# Fitting a helical minibinder to the strands of a DUF2188 protein

The surface this binder covers is a patch of beta strands and adjoining loops, where aromatic side chains lie among charged ones. It belongs to a DUF2188 domain-containing protein from an unclassified Tardiphaga.

Target sequence: MAHYKAYFIGRDGRFIKAKDIIQDDDPAAIIAARAMIGMHAIELWERDRRIVQFEAIRQGAPDLQPSGATP

Starting binder, 81 residues: SPEEERISRLKDEILDILVEINAKIEELIARTGKGAELDEKAGRLWKSFRRLLPRPTEASAIRLKRQAKEVLAMVEAALAQ

Structure prediction before any mutation:
């Protein structure tokens, strides 16, 4: 089990909150963080390692790939 | 490890302080029309927090927490006027 953080990004790039994600590995944590995508972008981290960023869902967000490439 | 746990707690504490600063600056601006200088200070703290995330040390986290508390105190003092 590893400890991940999902940082929710508001306007100006400031965070508005974080949520703890406890999963076995990066793929599992990515699935969990993707389920949280809503009005705010999410940066997924494990300690000092940035894993991915998800963009916020906008109207008809057809490209739901994480920003910065697929893990 | 105990060090990783302390750093993780410090990051959580810093985030809570920074979020509180933002909320209080919004209140200050709504009440007084002032607060732009304090919002600029808050922005610098957020940049420092983002730089901390990929290369955290306990010393750098303690320093940022202290800086964040100083700005929070400034905002609280401004709201008290």
């Amino acid at each position: 089990m590893a400890h991940y953080k999902a940082y929710f990004i508001g306007r100006d790039g400031r965070f508005i909150k974080a949520k703890d994600i406890i999963q076995d590995d990066d793929p599992a944590a990515i699935i969990a963080a993707r389920a949280m995508i809503g009005m705010h972008a999410i940066e997924l981290w494990e300690r000092d390692r940035r894993i991915v960023q998800f963009e916020a869902i906008r109207q008809g967000a057809p490209d739901l790939q994480p920003s910065g490439a697929t893990p | 490890s105990p060090e990783e746990e302390r750093i993780s707690r410090l990051k959580d504490e810093i985030l809570d302080i920074l979020v509180e600063i933002n909320a209080k600056i919004e209140e200050l601006i709504a009440r007084t029309g002032k607060g732009a200088e304090l919002d600029e200070k808050a922005g610098r703290l957020w940049k420092s927090f983002r730089r901390l995330l990929p290369r955290p040390t306990e010393a750098s986290a303690i320093r940022l927490k202290r800086q964040a508390k100083e700005v929070l105190a400034m905002v609280e003092a401004a709201l008290a006027q």

The binder meets this patch with its first two helices and the loop after helix 2. All structures and binding outcomes here come from computation, and none has been measured. Each variant is made from the template, meaning the best design so far, and its edits carry forward only if it improves on that design.

## Helix 2 and the target's strands

Engineered into the template, R to F at position 50 is predicted to loosen binding greatly. The binder's R50, on helix 2, hydrogen bonds to the backbone of target G13, rests against target F15 and forms a salt bridge with target E43. Phenylalanine offers bulk but neither polar interaction, which may be why the variant cannot be placed reliably on the target.

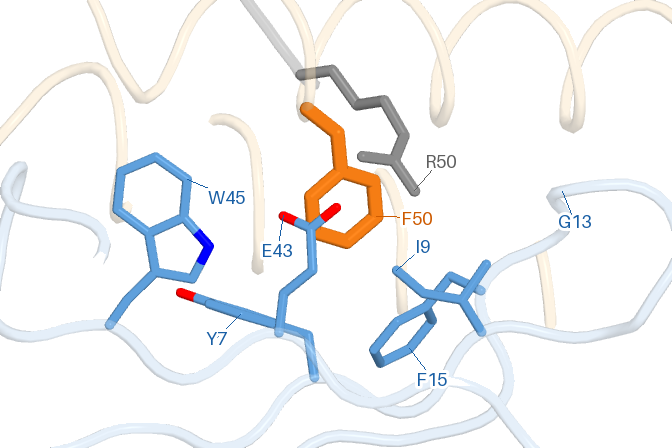
R to F at position 50, with the old side chain gray, the new one orange, and target residues including G13, F15 and E43 blue. Only one of the repeated predictions is pictured each time, with dashes for its possible hydrogen bonds; the discussion ignores those that don't recur across predictions.

## Along helix 1, with sites on helix 2 and the loop

If the template is edited by K to M at position 11 and G to S at position 43, it is expected to bind much less strongly. Methionine cannot donate the hydrogen bond that binder K11 makes to the backbone of target R47, and binder P56 also loses its contact with target D48. Position 43 only grazes target R14, before and after. The missing hydrogen bond is a plausible cause, though neither edit is tested alone.

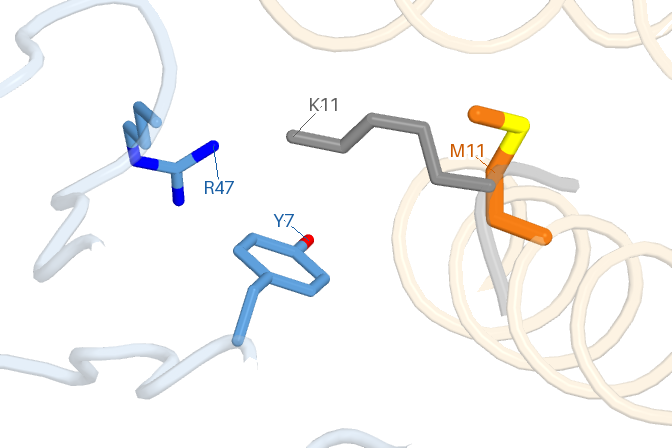
K to M at position 11, beside target Y7 and R47.

E to Y at position 4 with V to S at position 19 gives a predicted worse binder. Tyrosine lies against target R47 where glutamate made a salt bridge, and the small, polar serine gives up valine's contact with target I16. Elsewhere, binder K11 loses its hydrogen bond and binder F49 moves from target F15 to Y7.

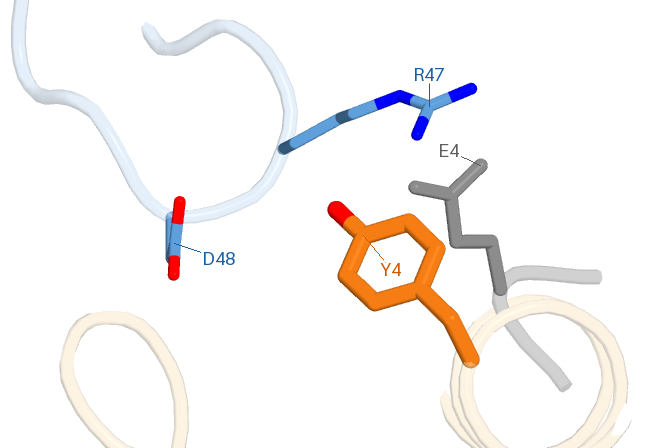
E to Y at position 4, with target R47 and D48.

Built into the template, D to F at position 12 and P to I at position 54 sharply weaken predicted binding. Binder D12 normally pairs with target K5, while binder P54 sits against target W45. Removing the charge or freeing the loop from proline's constraint could each hurt, but no dependable complex emerges to show which matters.

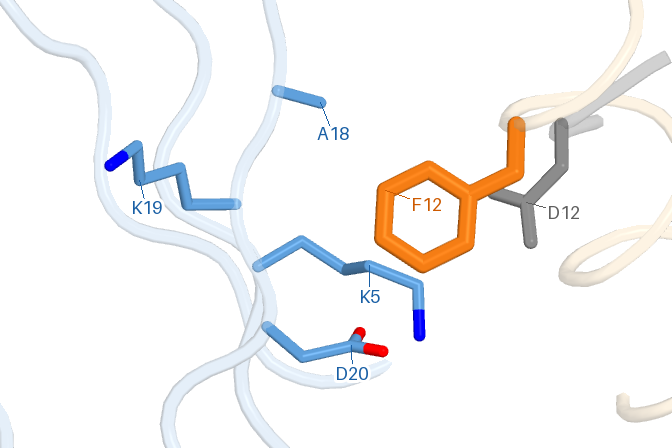
D to F at position 12, near target K5, A18, K19 and D20.

## The end of helix 2 and its loop

With R to K at position 50, the binder is expected to hold the target far less strongly. Lysine keeps the hydrogen bond to target G13, the packing with F15 and the salt bridge to E43, so the contacts do not explain the drop. Perhaps arginine's flat, branched tip serves these partners with better geometry than a single amino group can.

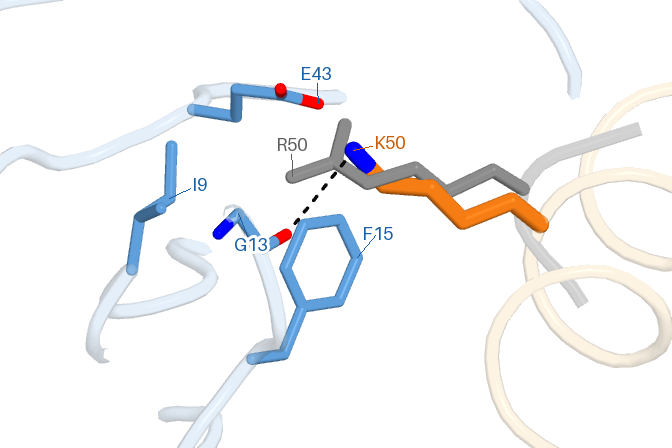
R to K at position 50, among target I9, G13, F15 and E43.

The prediction for L to N at position 53 is a worse binder. Leucine nestles against target Y7, F15 and W45, whereas asparagine finds no lasting contact, presumably because a polar amide suits these rings poorly. The binder shifts: its D16 replaces its D12 as the partner of target K5, its V19 meets target Y7 and F15, and its K11 and F49 lose their usual contacts.

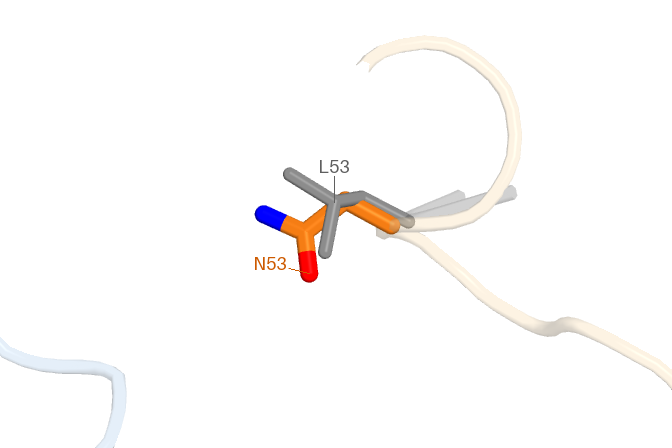
L to N at position 53, with the old binder overlaid on the new pose.

Introduced into the template, R to K at position 55 roughly preserves predicted binding. Neither side chain engages the target consistently from this loop position, and the charge is unchanged, so there seems little to disturb. With no gain, the template keeps R55.

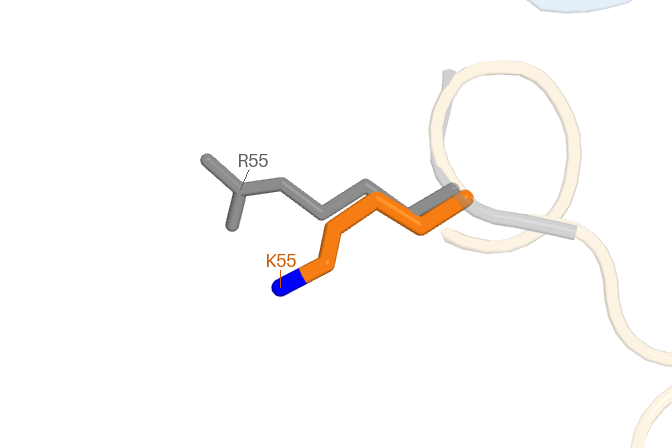
R to K at position 55 of the binder.

If the edit is R to A at position 50, binding is expected to be much weaker. A methyl group cannot stand in for arginine's reach to target G13, F15 and E43, and the binder's placement becomes uncertain. Since a small residue fails here too, crowding alone is unlikely to explain this position's sensitivity.

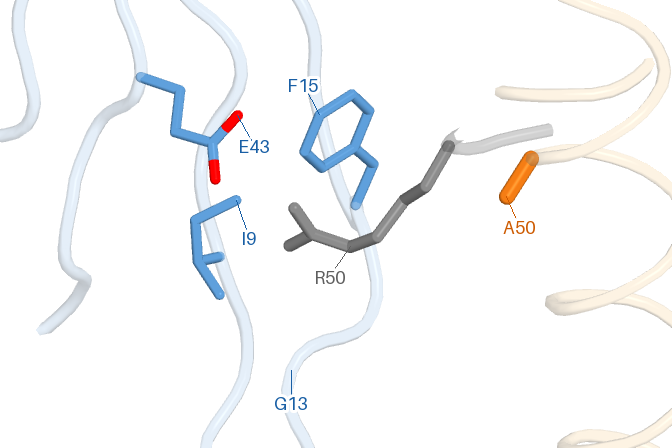
R to A at position 50, facing target I9, G13, F15 and E43.

V to T at position 19 plus R to I at position 50 makes a far worse binder in the model. Threonine leaves target I16 and merely brushes F15, while isoleucine trades arginine's interactions for a glancing contact with target E43. Binder L18, N22 and W46 pick up contacts, but K11, F49 and L53 lose some. The other results at position 50 suggest that losing arginine could be enough, although threonine's share is unknown.

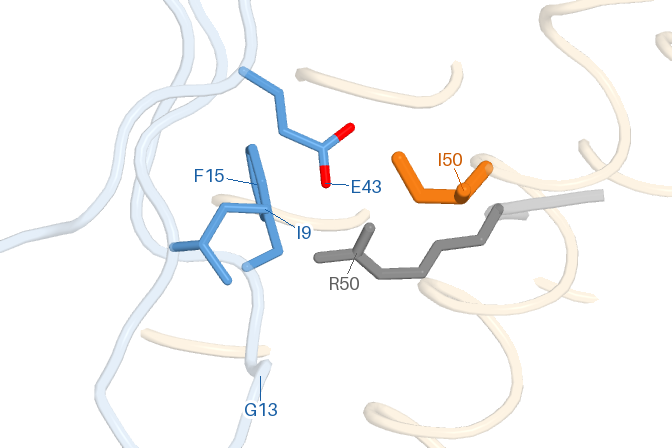
R to I at position 50, with target I9, G13, F15 and E43.

Engineered in together, R to H at position 55 and P to R at position 56 greatly loosen modelled binding. Histidine just reaches target D48, and the new arginine keeps proline's packing against that residue while adding a salt bridge. However, binder K11 loses its hydrogen bond to target R47. Proline may help shape the loop in a way that an extra charge pair cannot repay.

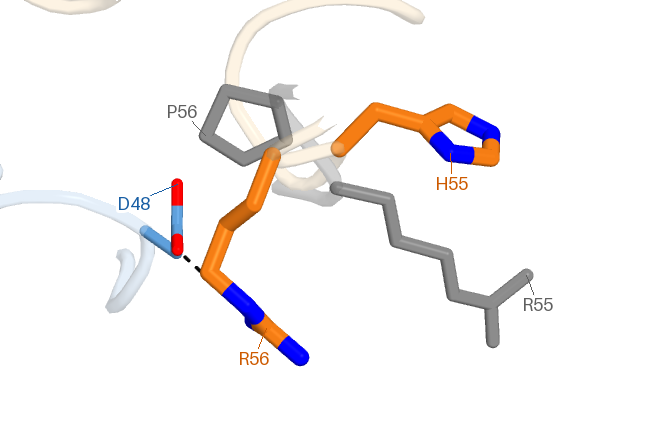
R to H at position 55 and P to R at position 56, next to target D48.

## Helix 1's charges and the aromatic patch

If the template takes E to Q at position 4 and D to R at position 12, it is predicted to bind far less strongly. These edits remove the acidic partners of target R47 and K5, respectively, and leave no trustworthy bound arrangement. Arginine at position 12 could also repel target K5.

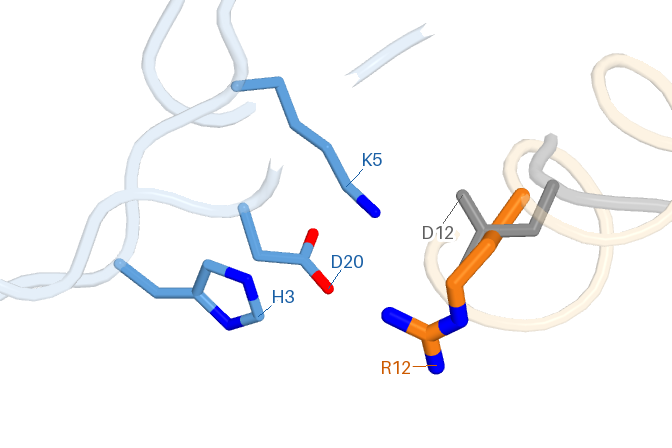
D to R at position 12, near target H3, K5 and D20.

E to R at position 4 combined with F to K at position 49 is computed to be a much worse binder. The first edit reverses the charge facing target R47, and the second puts a charged chain where a ring lay against target F15. The binder has no well-defined position, so its new contacts cannot be read.

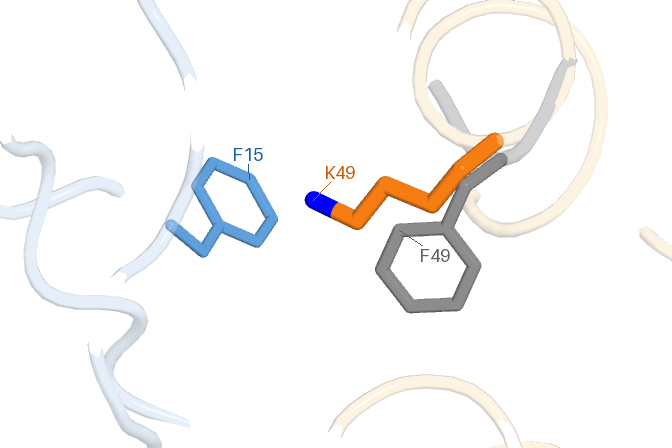
F to K at position 49 beside target F15, with the variant overlaid on the template's pose.

Introduced alone, E to R at position 4 leaves predicted binding about the same. The salt bridge with target R47 gives way to two nearby positive charges at little apparent cost, perhaps because water screens them. This points to the lysine at position 49 as the likely problem in the previous variant.

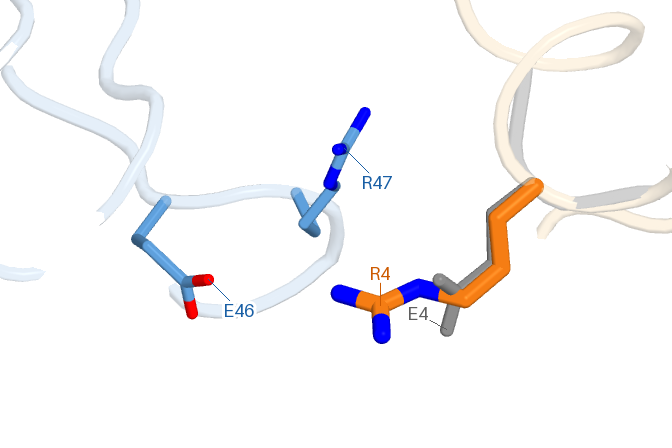
E to R at position 4, with target E46 and R47.

Edited by L to V at position 53, the binder is expected to bind much less strongly. It no longer settles convincingly on the target. Valine is hydrophobic, but it is shorter than leucine and less favorable in a helix. Together with the asparagine result, this suggests that target Y7, F15 and W45 need a partner with both a nonpolar surface and enough reach.

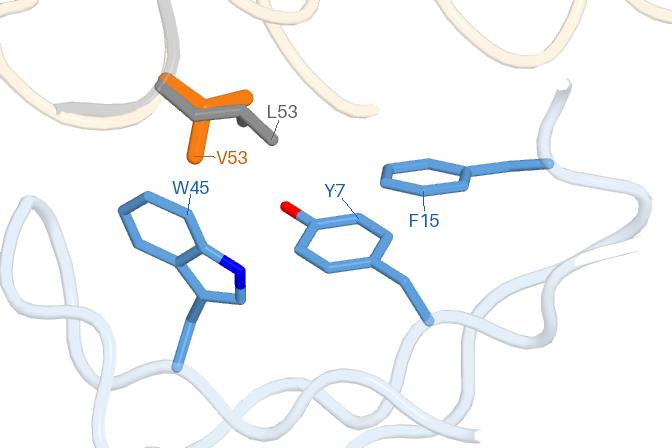
L to V at position 53 near target Y7, F15 and W45, with the variant overlaid on the template's pose.

## Along the target strand from R14 to A18

D to E at position 39 yields a far worse binder by prediction. On helix 2, aspartate makes a salt bridge and a backbone hydrogen bond with target R14. The longer glutamate keeps only the salt bridge and comes close to the negative target D12. As the binder shifts, helix 1 gains packing with target K5 and F15, but binder K11, V19 and W46 lose contacts with target R47, I16 and R14, respectively. The extra length seems to upset the wider fit.

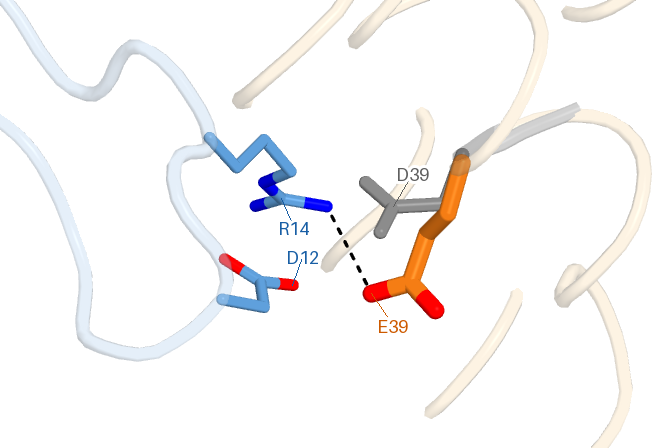
D to E at position 39 near target D12 and R14, with the old binder overlaid on the new pose.

Engineered into the template, L to F at position 15 and I to K at position 62 are predicted to tighten binding greatly. The binder's new phenylalanine keeps leucine's contacts with target Y7 and F15 and extends to target K17 and A18, although binder V19 eases away from target I16. Position 62, on helix 3, has no stable target contact in either form. Broader coverage of the strand by the ring is the likelier explanation, but the edits are not tested separately. Both carry forward into the new template.

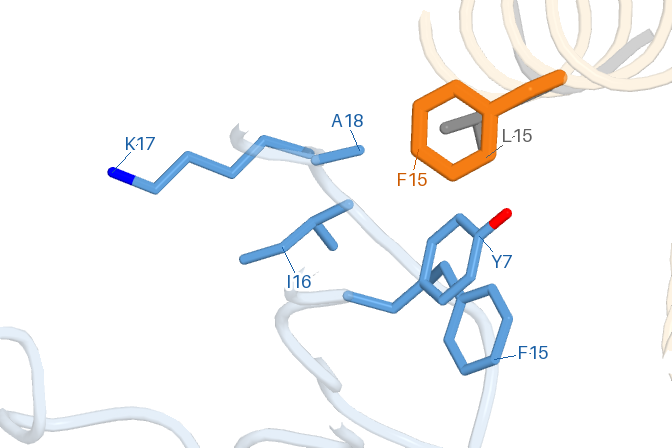
L to F at binder position 15, against target Y7, F15, I16, K17 and A18.

If this template is edited by E to K at position 4 and V to I at position 19, it is expected to bind about as strongly. Lysine packs against target R47 and makes a backbone hydrogen bond with it, while binder E5 takes over the salt bridge. Isoleucine restores packing with target I16, which the template's valine only skims. These exchanges bring no clear gain, and neither edit is kept.

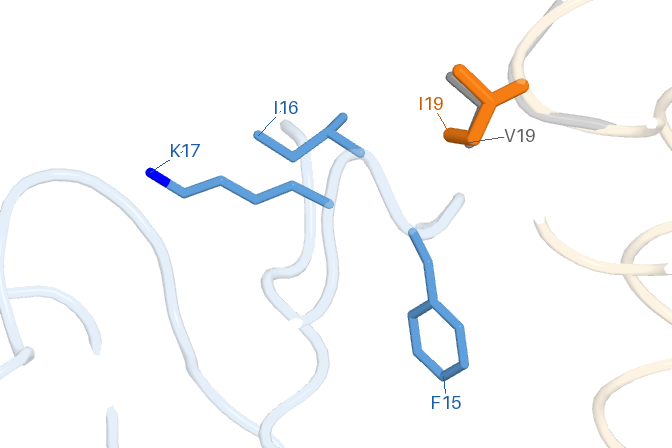
V to I at position 19, beside target F15, I16 and K17.

N to D at position 22 gives a predicted better binder. Aspartate is nearly the same shape as asparagine, but its charge turns a hydrogen bond with target R14 into a salt bridge. Binder D39 also gains a salt bridge with target R11, while approaching the like-charged target D12. Added negative charge appears to suit these target arginines, and the edit is kept.

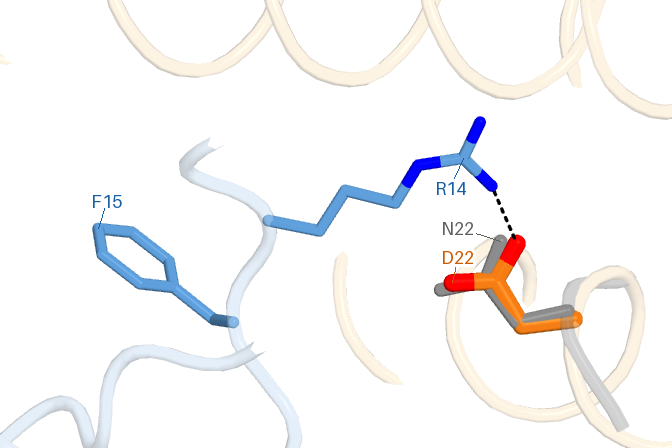
N to D at position 22, with target R14 and F15.

## The whole interface

The best design carries L to F at position 15, N to D at position 22 and I to K at position 62. Its interface is modelled with confidence, and it is predicted to bind far better than the starting binder.

Final sequence: SPEEERISRLKDEIFDILVEIDAKIEELIARTGKGAELDEKAGRLWKSFRRLLPRPTEASAKRLKRQAKEVLAMVEAALAQ

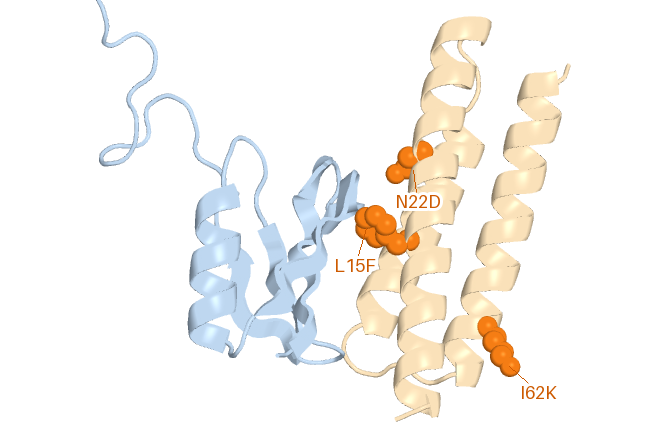
The final complex, with the target pale blue, the binder pale orange and the side chains that differ from the start as orange spheres.

The predictions favor a closely fitted nonpolar face over target Y7, F15 and W45. On the binder, that means leucine at position 53 and probably phenylalanine at positions 15 and 49, alongside W46, which is never edited. Around this face, they favor arginine at position 50 to link target G13, F15 and E43, and aspartates at positions 22 and 39 facing target R14. Binder K11, D12, P54 and P56 also look worth keeping, although the evidence for each comes from paired edits.

Binder position 4 tolerates a charge reversal, and position 55 accepts lysine. The changes to avoid, according to the predictions, are replacing R50, putting polar or shorter side chains against the aromatic patch, and lengthening D39. At binder positions 39, 50 and 53, even a close chemical relative carries a large predicted cost.